Fitting a nanobody to the protease Prp

The site considered here poses a mixed chemical problem: hydrophobic side chains from a helix and neighbouring strands lie close to charged and polar ones. A binder has to cover the former without stranding the latter, which give up water when buried and need new partners. The target is the ribosomal processing cysteine protease Prp from an unclassified Candidatus Arthromitus, and the binder is a 125-residue nanobody. All structures and effects described here are computed predictions of the interface, not measurements.

Target sequence: MINVELIYNEDKLFGFKVYGHSGYDVSGRDIVCAAVSSVTQSVIVGLDKVICNKFYLRIDNKKPLIHVDVSNYNEEDMEKAQILLQTFKYTLKELVDEYKDYVKIEMKEDKKDEI

Starting nanobody: EVQLQASGGGFVQPGGSLRLSCAASGYTNSFGSMGWFRQAPGKEREFVSAINTFVTDSTYYADSVKGRFTISRDNSKNTVYLQMNSLRAEDTATYYCAPFYWKSPDEPTGDEAYWGQGTQVTVSS

The two are predicted to dock like this:
């Protein structure tokens, strides 16, 4: 199962974690893994090349894990990032609807807004 | 256990060049980004340069080294390089490599769990 955690506060997304394996097919034929990977990489490229290349990005190829956080973007860049992150959310929701046994999404509240 | 080994330091005259290497030992996983940091005696460690190693190839430089230092990588060897040209006395420091991330847009940060002993660079006439 591929797990996607969307990190939010109120109506804003501040980041995500993508981890696990789909189990749909073997490596090289797993269309679910390929779809999630392509969407995830597209968002990272957008944040890095189009918005602001100074954001939290940690990778662990062993778990596997991709962790992105843009909570420290300024207001202008945060507004732009919402377009990418909301698109990511809705695109992944369509994948979950089609491949329910292989991908799931969880919404996680960003506790950093607590004191 | 993962450990990063910095090497390639030495003694060089002002205006000279050195190439530092950062290689992983005792592991098989790649990191998403790698950075160079330096520390002179009596001073705090400071950011020098970093490179993204996942999906993008964005590079970052401290203002003090822009135009003189070049960061690069060789994925086949899991190695990151720092080419240092036009060296100055103020570049004298111990240089460290570590996994890199932005804690905030103004806070380039290295993962201290992976810092080794570093490599000494001495620039003196």
């Amino acid at each position: 199962m591929i797990n996607v955690e969307l990190i939010y506060n109120e109506d804003k997304l501040f980041g995500f974690k993508v981890y696990g394996h789909s189990g749909y097919d073997v490596s090289g034929r797993d269309i679910v893994c390929a779809a999630v990977s392509s969407v995830t990489q597209s968002v990272i490229v957008g944040l890095d090349k189009v918005i602001c290349n100074k954001f939290y990005l940690r990778i662990d190829n062993k778990k596997p894990l991709i962790h992105v956080d843009v909570s420290n973007y300024n207001e202008e860049d945060m507004e732009k990032a919402q377009i990418l992150l909301q698109t990511f959310k809705y695109t992944l929701k369509e994948l979950v609807d089609e491949y329910k046994d292989y991908v799931k999404i969880e919404m996680k509240e960003d506790k950093k807004d607590e004191i | 256990e993962v450990q990063l080994q910095a090497s390639g330091g030495g003694f060089v005259q002002p205006g000279g060049s050195l190439r530092l290497s950062c290689a992983a030992s005792g592991y098989t996983n790649s990191f998403g980004s790698m950075g160079w940091f330096r520390q002179a005696p009596g001073k705090e460690r400071e950011f020098v340069s970093a490179i993204n190693t996942f999906v993008t190839d964005s590079t970052y430089y401290a203002d003090s080294v822009k135009g003189r230092f070049t960061i690069s990588r060789d994925n086949s060897k899991n190695t990151v390089y720092l080419q240092m040209n036009s060296l100055r006395a103020e570049d004298t420091a111990t240089y460290y490599c570590a996994p890199f991330y932005w804690k905030s847009p103004d806070e380039p940060t290295g993962d201290e769990a992976y810092w080794g002993q570093g490599t000494q660079v001495t620039v003196s006439s």

Numbering is sequential along each chain and follows no antibody scheme. At the start, the binder's CDR2 loop lies against the target helix carrying Q41, I44, V45, D48 and K49, while CDR3 meets target K54, F55, Y56, R58 and N72. Each mutant is made from the running best, initially this starting design, and is compared with it.

The first mutant carries F54→R in CDR2. Judged against the running best, it is predicted to confer greatly diminished binding. The binder's F54 rests against target I44, I59 and I66, whereas the arginine mutant cannot be placed reliably on the target. Isoleucines offer nothing to compensate a buried charge, which is the likely trouble.

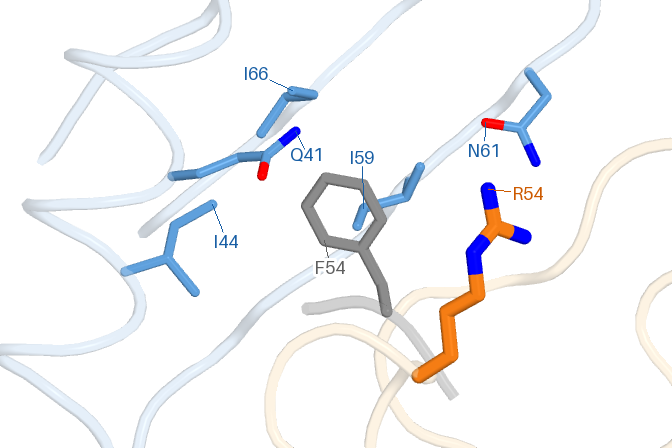
F54→R near target Q41, I44, I59, N61 and I66, with the old side chain gray, the new one orange and target residues blue. Dashes in these pictures mark polar contacts in a single prediction; the description keeps to bonds found in a majority of the models.

With S58→A in CDR2, the binder is predicted to underperform the running best. The serine donates a hydrogen bond to target D48. Alanine lacks the hydroxyl, and the mutant's position on the target becomes uncertain. So small a subtraction suggests that the bond matters.

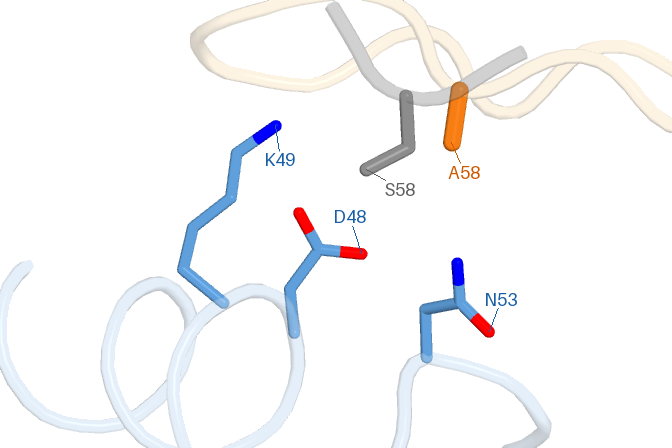
S58→A beside target D48, K49 and N53.

The predicted effect of V55→L, also in CDR2, is to weaken binding. The binder's valine sits against target Q41, and with leucine no dependable arrangement emerges. Both are hydrophobic, so shape is the probable issue: leucine is longer and branches farther from the backbone.

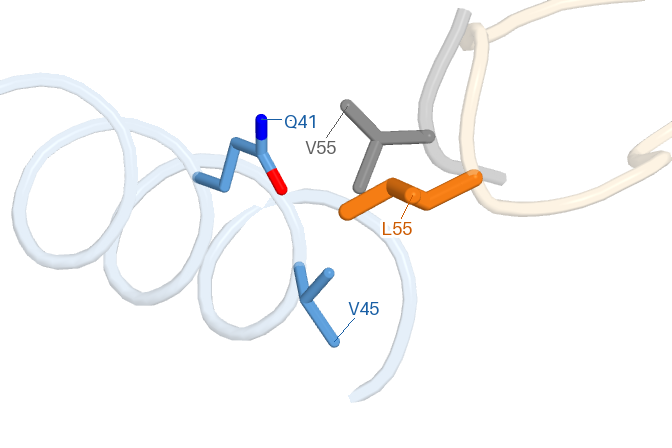
V55→L beside target Q41 and V45.

Compared with the running best, S58→L confers diminished binding in the model. The hydroxyl that bonds to target D48 is again removed, and again the complex is poorly defined. Since both a small and a large nonpolar replacement fall short, the simplest reading is that this position needs a polar partner for the carboxylate.

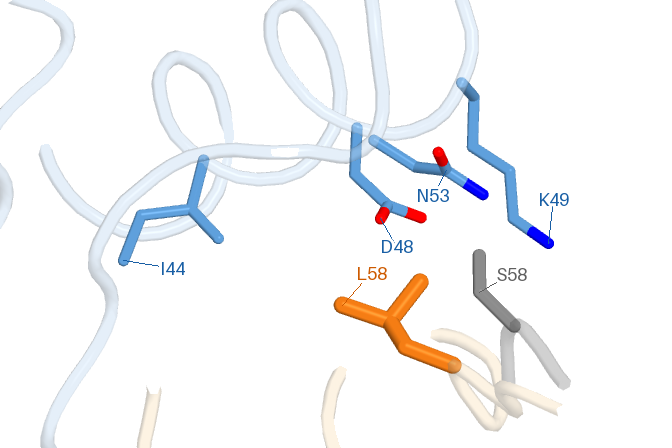
S58→L among target I44, D48, K49 and N53.

With T53→L in CDR2, the binder is expected to roughly match the running best. Neither threonine nor leucine keeps a consistent contact with the target, so belonging to a binding loop does not by itself put a residue in the interface. The starting design remains the running best.

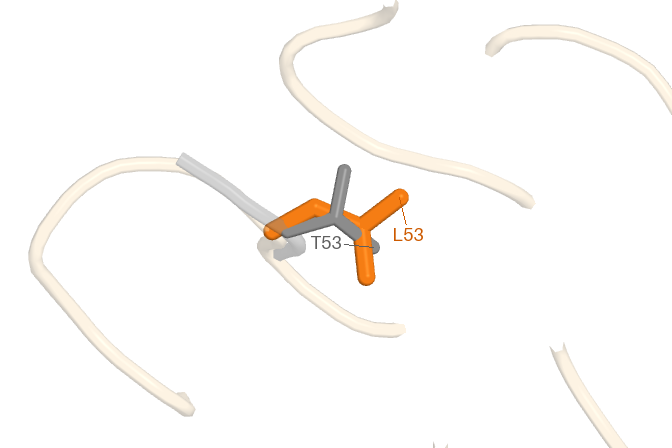
T53→L, with no target residue close enough to be drawn.

What F54→Y does to predicted binding is strengthen it. The tyrosine keeps the phenylalanine's contacts with target I44, I59 and I66 and also reaches Q41, while the binder's V55 gains contact with I44. Tyrosine plausibly suits a hydrophobic patch with a polar rim, although no hydrogen bond is identified for its hydroxyl. This mutant becomes the running best.

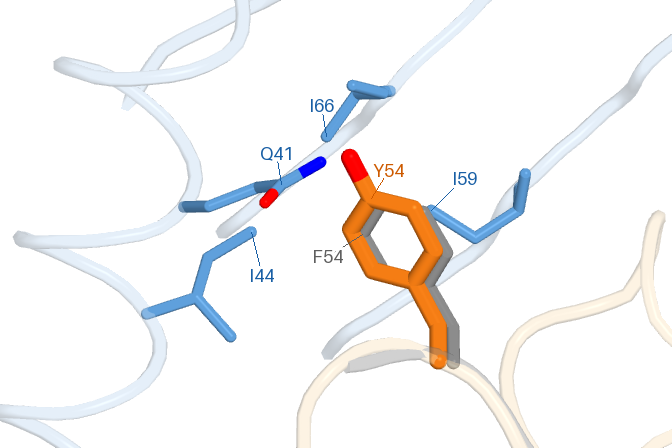
F54→Y among target Q41, I44, I59 and I66.

The next mutant combines G32→F in CDR1 with T56→K in CDR2. Judged against the running best, the pair confers greatly diminished predicted binding. The binder's G32 only grazes target L57 and I59, and its T56 lies against V45, D48 and K49; the double mutant has no trustworthy placement. A phenyl ring might be too large for the gap, or lysine might be repelled by target K49, but the two effects cannot be separated.

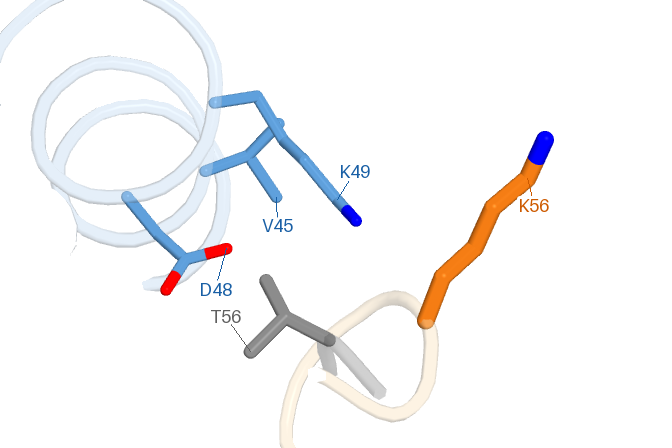
T56→K, laid onto the earlier design's pose, beside target V45, D48 and K49.

With F31→R in CDR1, the binder is predicted to fall far below the running best. Its F31 forms a backbone-to-backbone hydrogen bond with target I59, and the mutant does not settle convincingly on the target. Arginine has the same backbone groups, so that contact does not explain the loss. The phenyl ring may help hold the loop in shape.

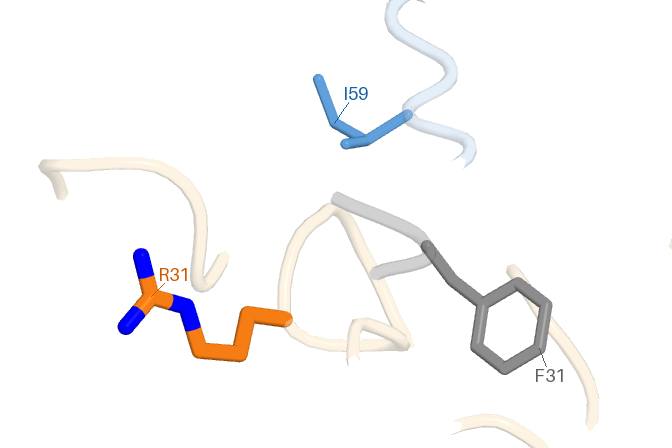
F31→R, laid onto the earlier design's pose, near target I59.

The computed effect of Y54→E is to weaken binding sharply. The binder's ring covers target Q41, I44, I59 and I66, but glutamate leaves the complex ill defined. Charges of both signs have now fared badly here, consistent with the cost of stripping water from an ion among isoleucines.

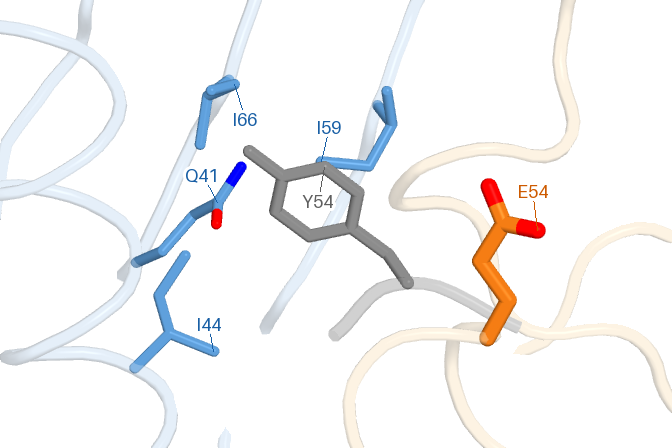
Y54→E, laid onto the earlier design's pose, among target Q41, I44, I59 and I66.

Against the running best, K103→W in CDR3 is predicted to confer much poorer binding. The binder's K103 hydrogen-bonds through its backbone to target N72, and the tryptophan mutant cannot be positioned with confidence. A backbone bond need not depend on the side chain, so the cause is unclear, though a bulky indole could disturb the loop.

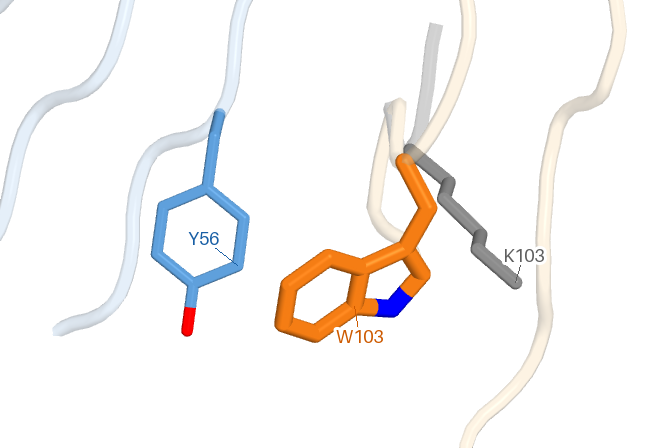
K103→W near target Y56.

With Y54→A in place, the binder underperforms the running best by a wide predicted margin. Alanine keeps none of the ring's steady contacts with target Q41, I44, I59 and I66. The binder's N29 picks up target N61, but its V55, Y101 and S104 lose their contacts with target Q41, R58 and N72, respectively. Avoiding charge is apparently not enough: the ring seems to fill the patch and steady the interface as far away as CDR3.

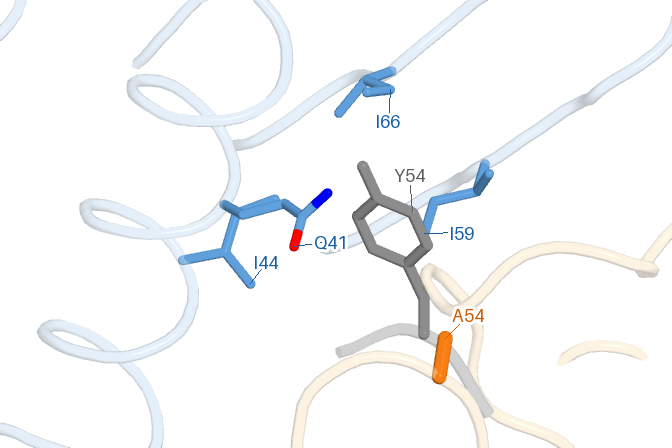
Y54→A among target Q41, I44, I59 and I66.

What N52→R and T53→L together do to predicted binding is strengthen it greatly. In CDR2, the binder's N52 makes a hydrogen bond to target D48. Arginine turns this into a salt bridge, hydrogen-bonds to the backbone of target N53 and F55, and lies against F55. Its long side chain and flat, positively charged tip suit a carboxylate with backbone carbonyls nearby. The binder's Y54 also gains target L57, while its V55 loses I44 and V45. The new L53 still has no steady contact and made little difference alone, so arginine is probably responsible. Both mutations enter the running best.

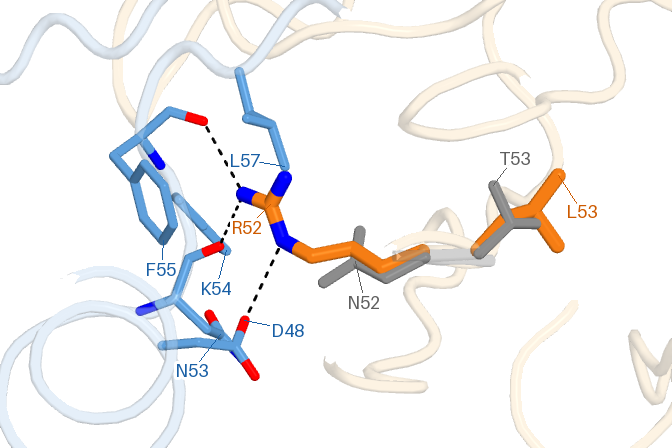
N52→R and T53→L near target D48, N53, K54, F55 and L57.

Judged against this running best, T56→E confers greatly diminished binding in the prediction. The binder's threonine touches target V45, D48 and K49 and hydrogen-bonds to D48; with glutamate, no reliable complex forms in the model. Target K49 might seem to invite an acid, but glutamate gives up the hydrogen-bond donor and probably repels D48.

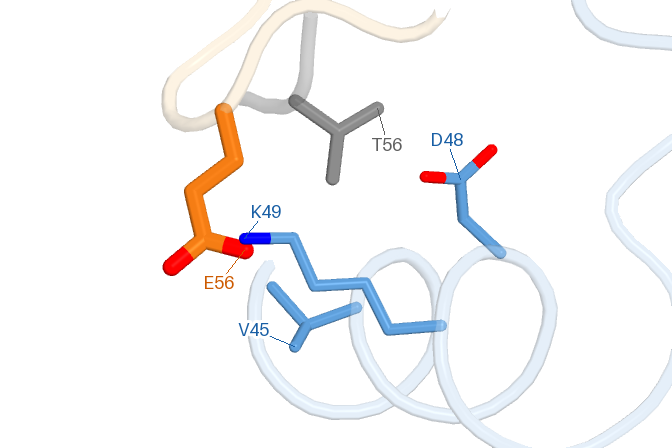
T56→E, laid onto the earlier design's pose, beside target V45, D48 and K49.

With T56→Y, the binder is predicted to underperform the running best by far. The tyrosine still hydrogen-bonds to target D48 and touches D48 and K49, but the contact with V45 disappears, as does that between binder Y101 and target R58. Keeping the hydrogen bond is therefore insufficient. Every replacement tried here is larger than threonine, whose compact combination of methyl and hydroxyl seems to fit the helix surface.

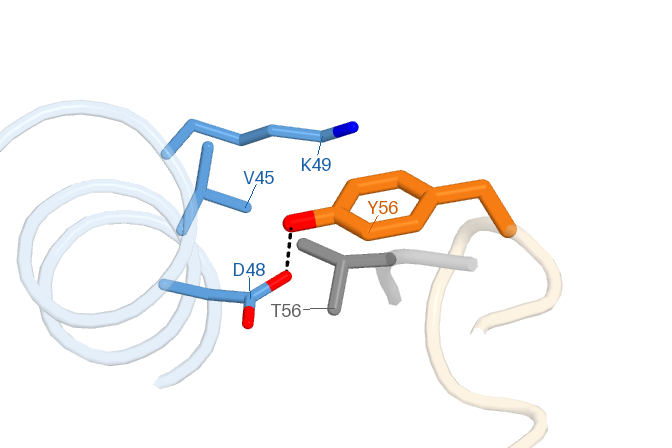
T56→Y beside target V45, D48 and K49.

The modelled effect of G32→A in CDR1 is to strengthen binding. Where glycine hardly reaches target L57 and I59, alanine sits against L57, R58 and I59, and the binder's V55 regains target I44. A methyl group probably fills a small gap along the strand, and may also make the loop less flexible. The earlier phenylalanine came with another mutation, so the room available for anything larger is uncertain. A32 joins the running best.

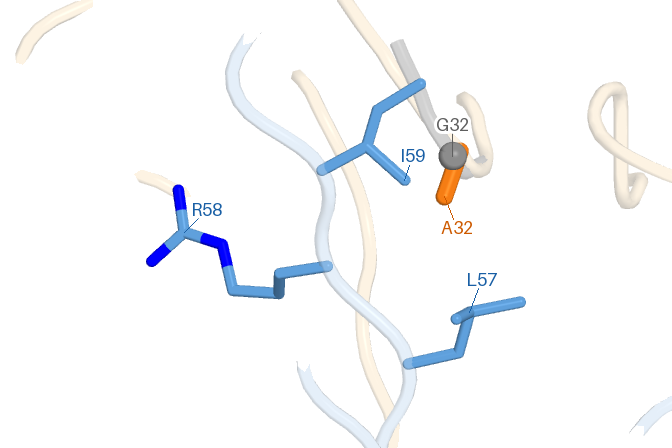
G32→A against target L57, R58 and I59.

Relative to the running best, R52→S with V55→T is predicted to confer greatly diminished binding, and the mutant's placement is uncertain. Serine can reproduce neither the arginine's salt bridge to target D48 nor its reach to N53 and F55. Threonine preserves valine's shape but brings a hydroxyl to a position touching target Q41 and I44. Either mutation could contribute, and neither is tested alone.

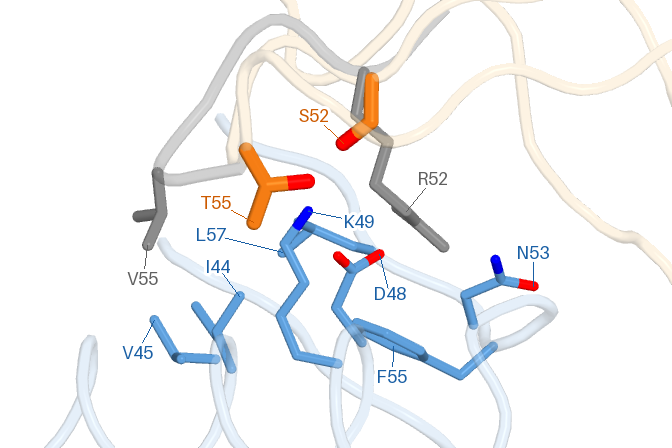
R52→S and V55→T, laid onto the earlier design's pose, near target I44, V45, D48, K49, N53, F55 and L57.

With T28→I and S30→D in CDR1, the binder is expected to perform about as well as the running best. Binder position 28 has no lasting target contact with either residue. S30 just brushes target I59 and N61, whereas aspartate forms a hydrogen bond to N61. An exposed hydrogen bond may do little more than replace one to water. Neither mutation is kept.

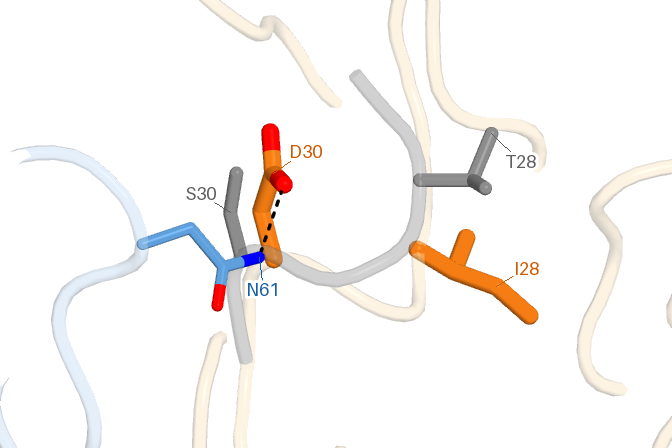
T28→I and S30→D near target N61.

The best design overall carries G32→A, N52→R, T53→L and F54→Y. It is predicted to bind far better than the starting nanobody, and its interface is modelled with confidence.

Final nanobody: EVQLQASGGGFVQPGGSLRLSCAASGYTNSFASMGWFRQAPGKEREFVSAIRLYVTDSTYYADSVKGRFTISRDNSKNTVYLQMNSLRAEDTATYYCAPFYWKSPDEPTGDEAYWGQGTQVTVSS

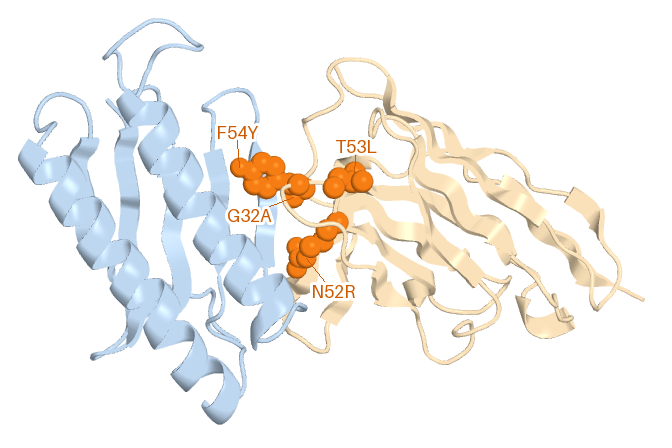
The final complex, with the target pale blue, the binder pale orange and side chains that differ from the start as orange spheres.

The predictions favor an interface built around two features of the target. The hydrophobic patch of I44, L57, I59 and I66 calls for an aromatic ring at binder position 54, preferably tyrosine, with a compact valine at 55 and an alanine at 32 against the strand. Target D48 calls for hydrogen-bond donors from the binder: arginine at 52, which also reaches the target backbone, threonine at 56 and serine at 58.

Around this core, binder D57 and D111 form salt bridges with target K49 and R58, framework Y60 meets target N53 and K54, and binder residues 101 to 105 cover target K54, F55, Y56, R58 and N72. Of these supporting positions only 103 is tested, while binder positions 28, 30 and 53 appear tolerant of the changes tried. The predictions argue against charge or a very small side chain at binder position 54, larger residues at 55 or 56, and loss of the hydroxyl at 58. They also favor keeping the binder's F31 and K103, even though their listed hydrogen bonds use only the backbone.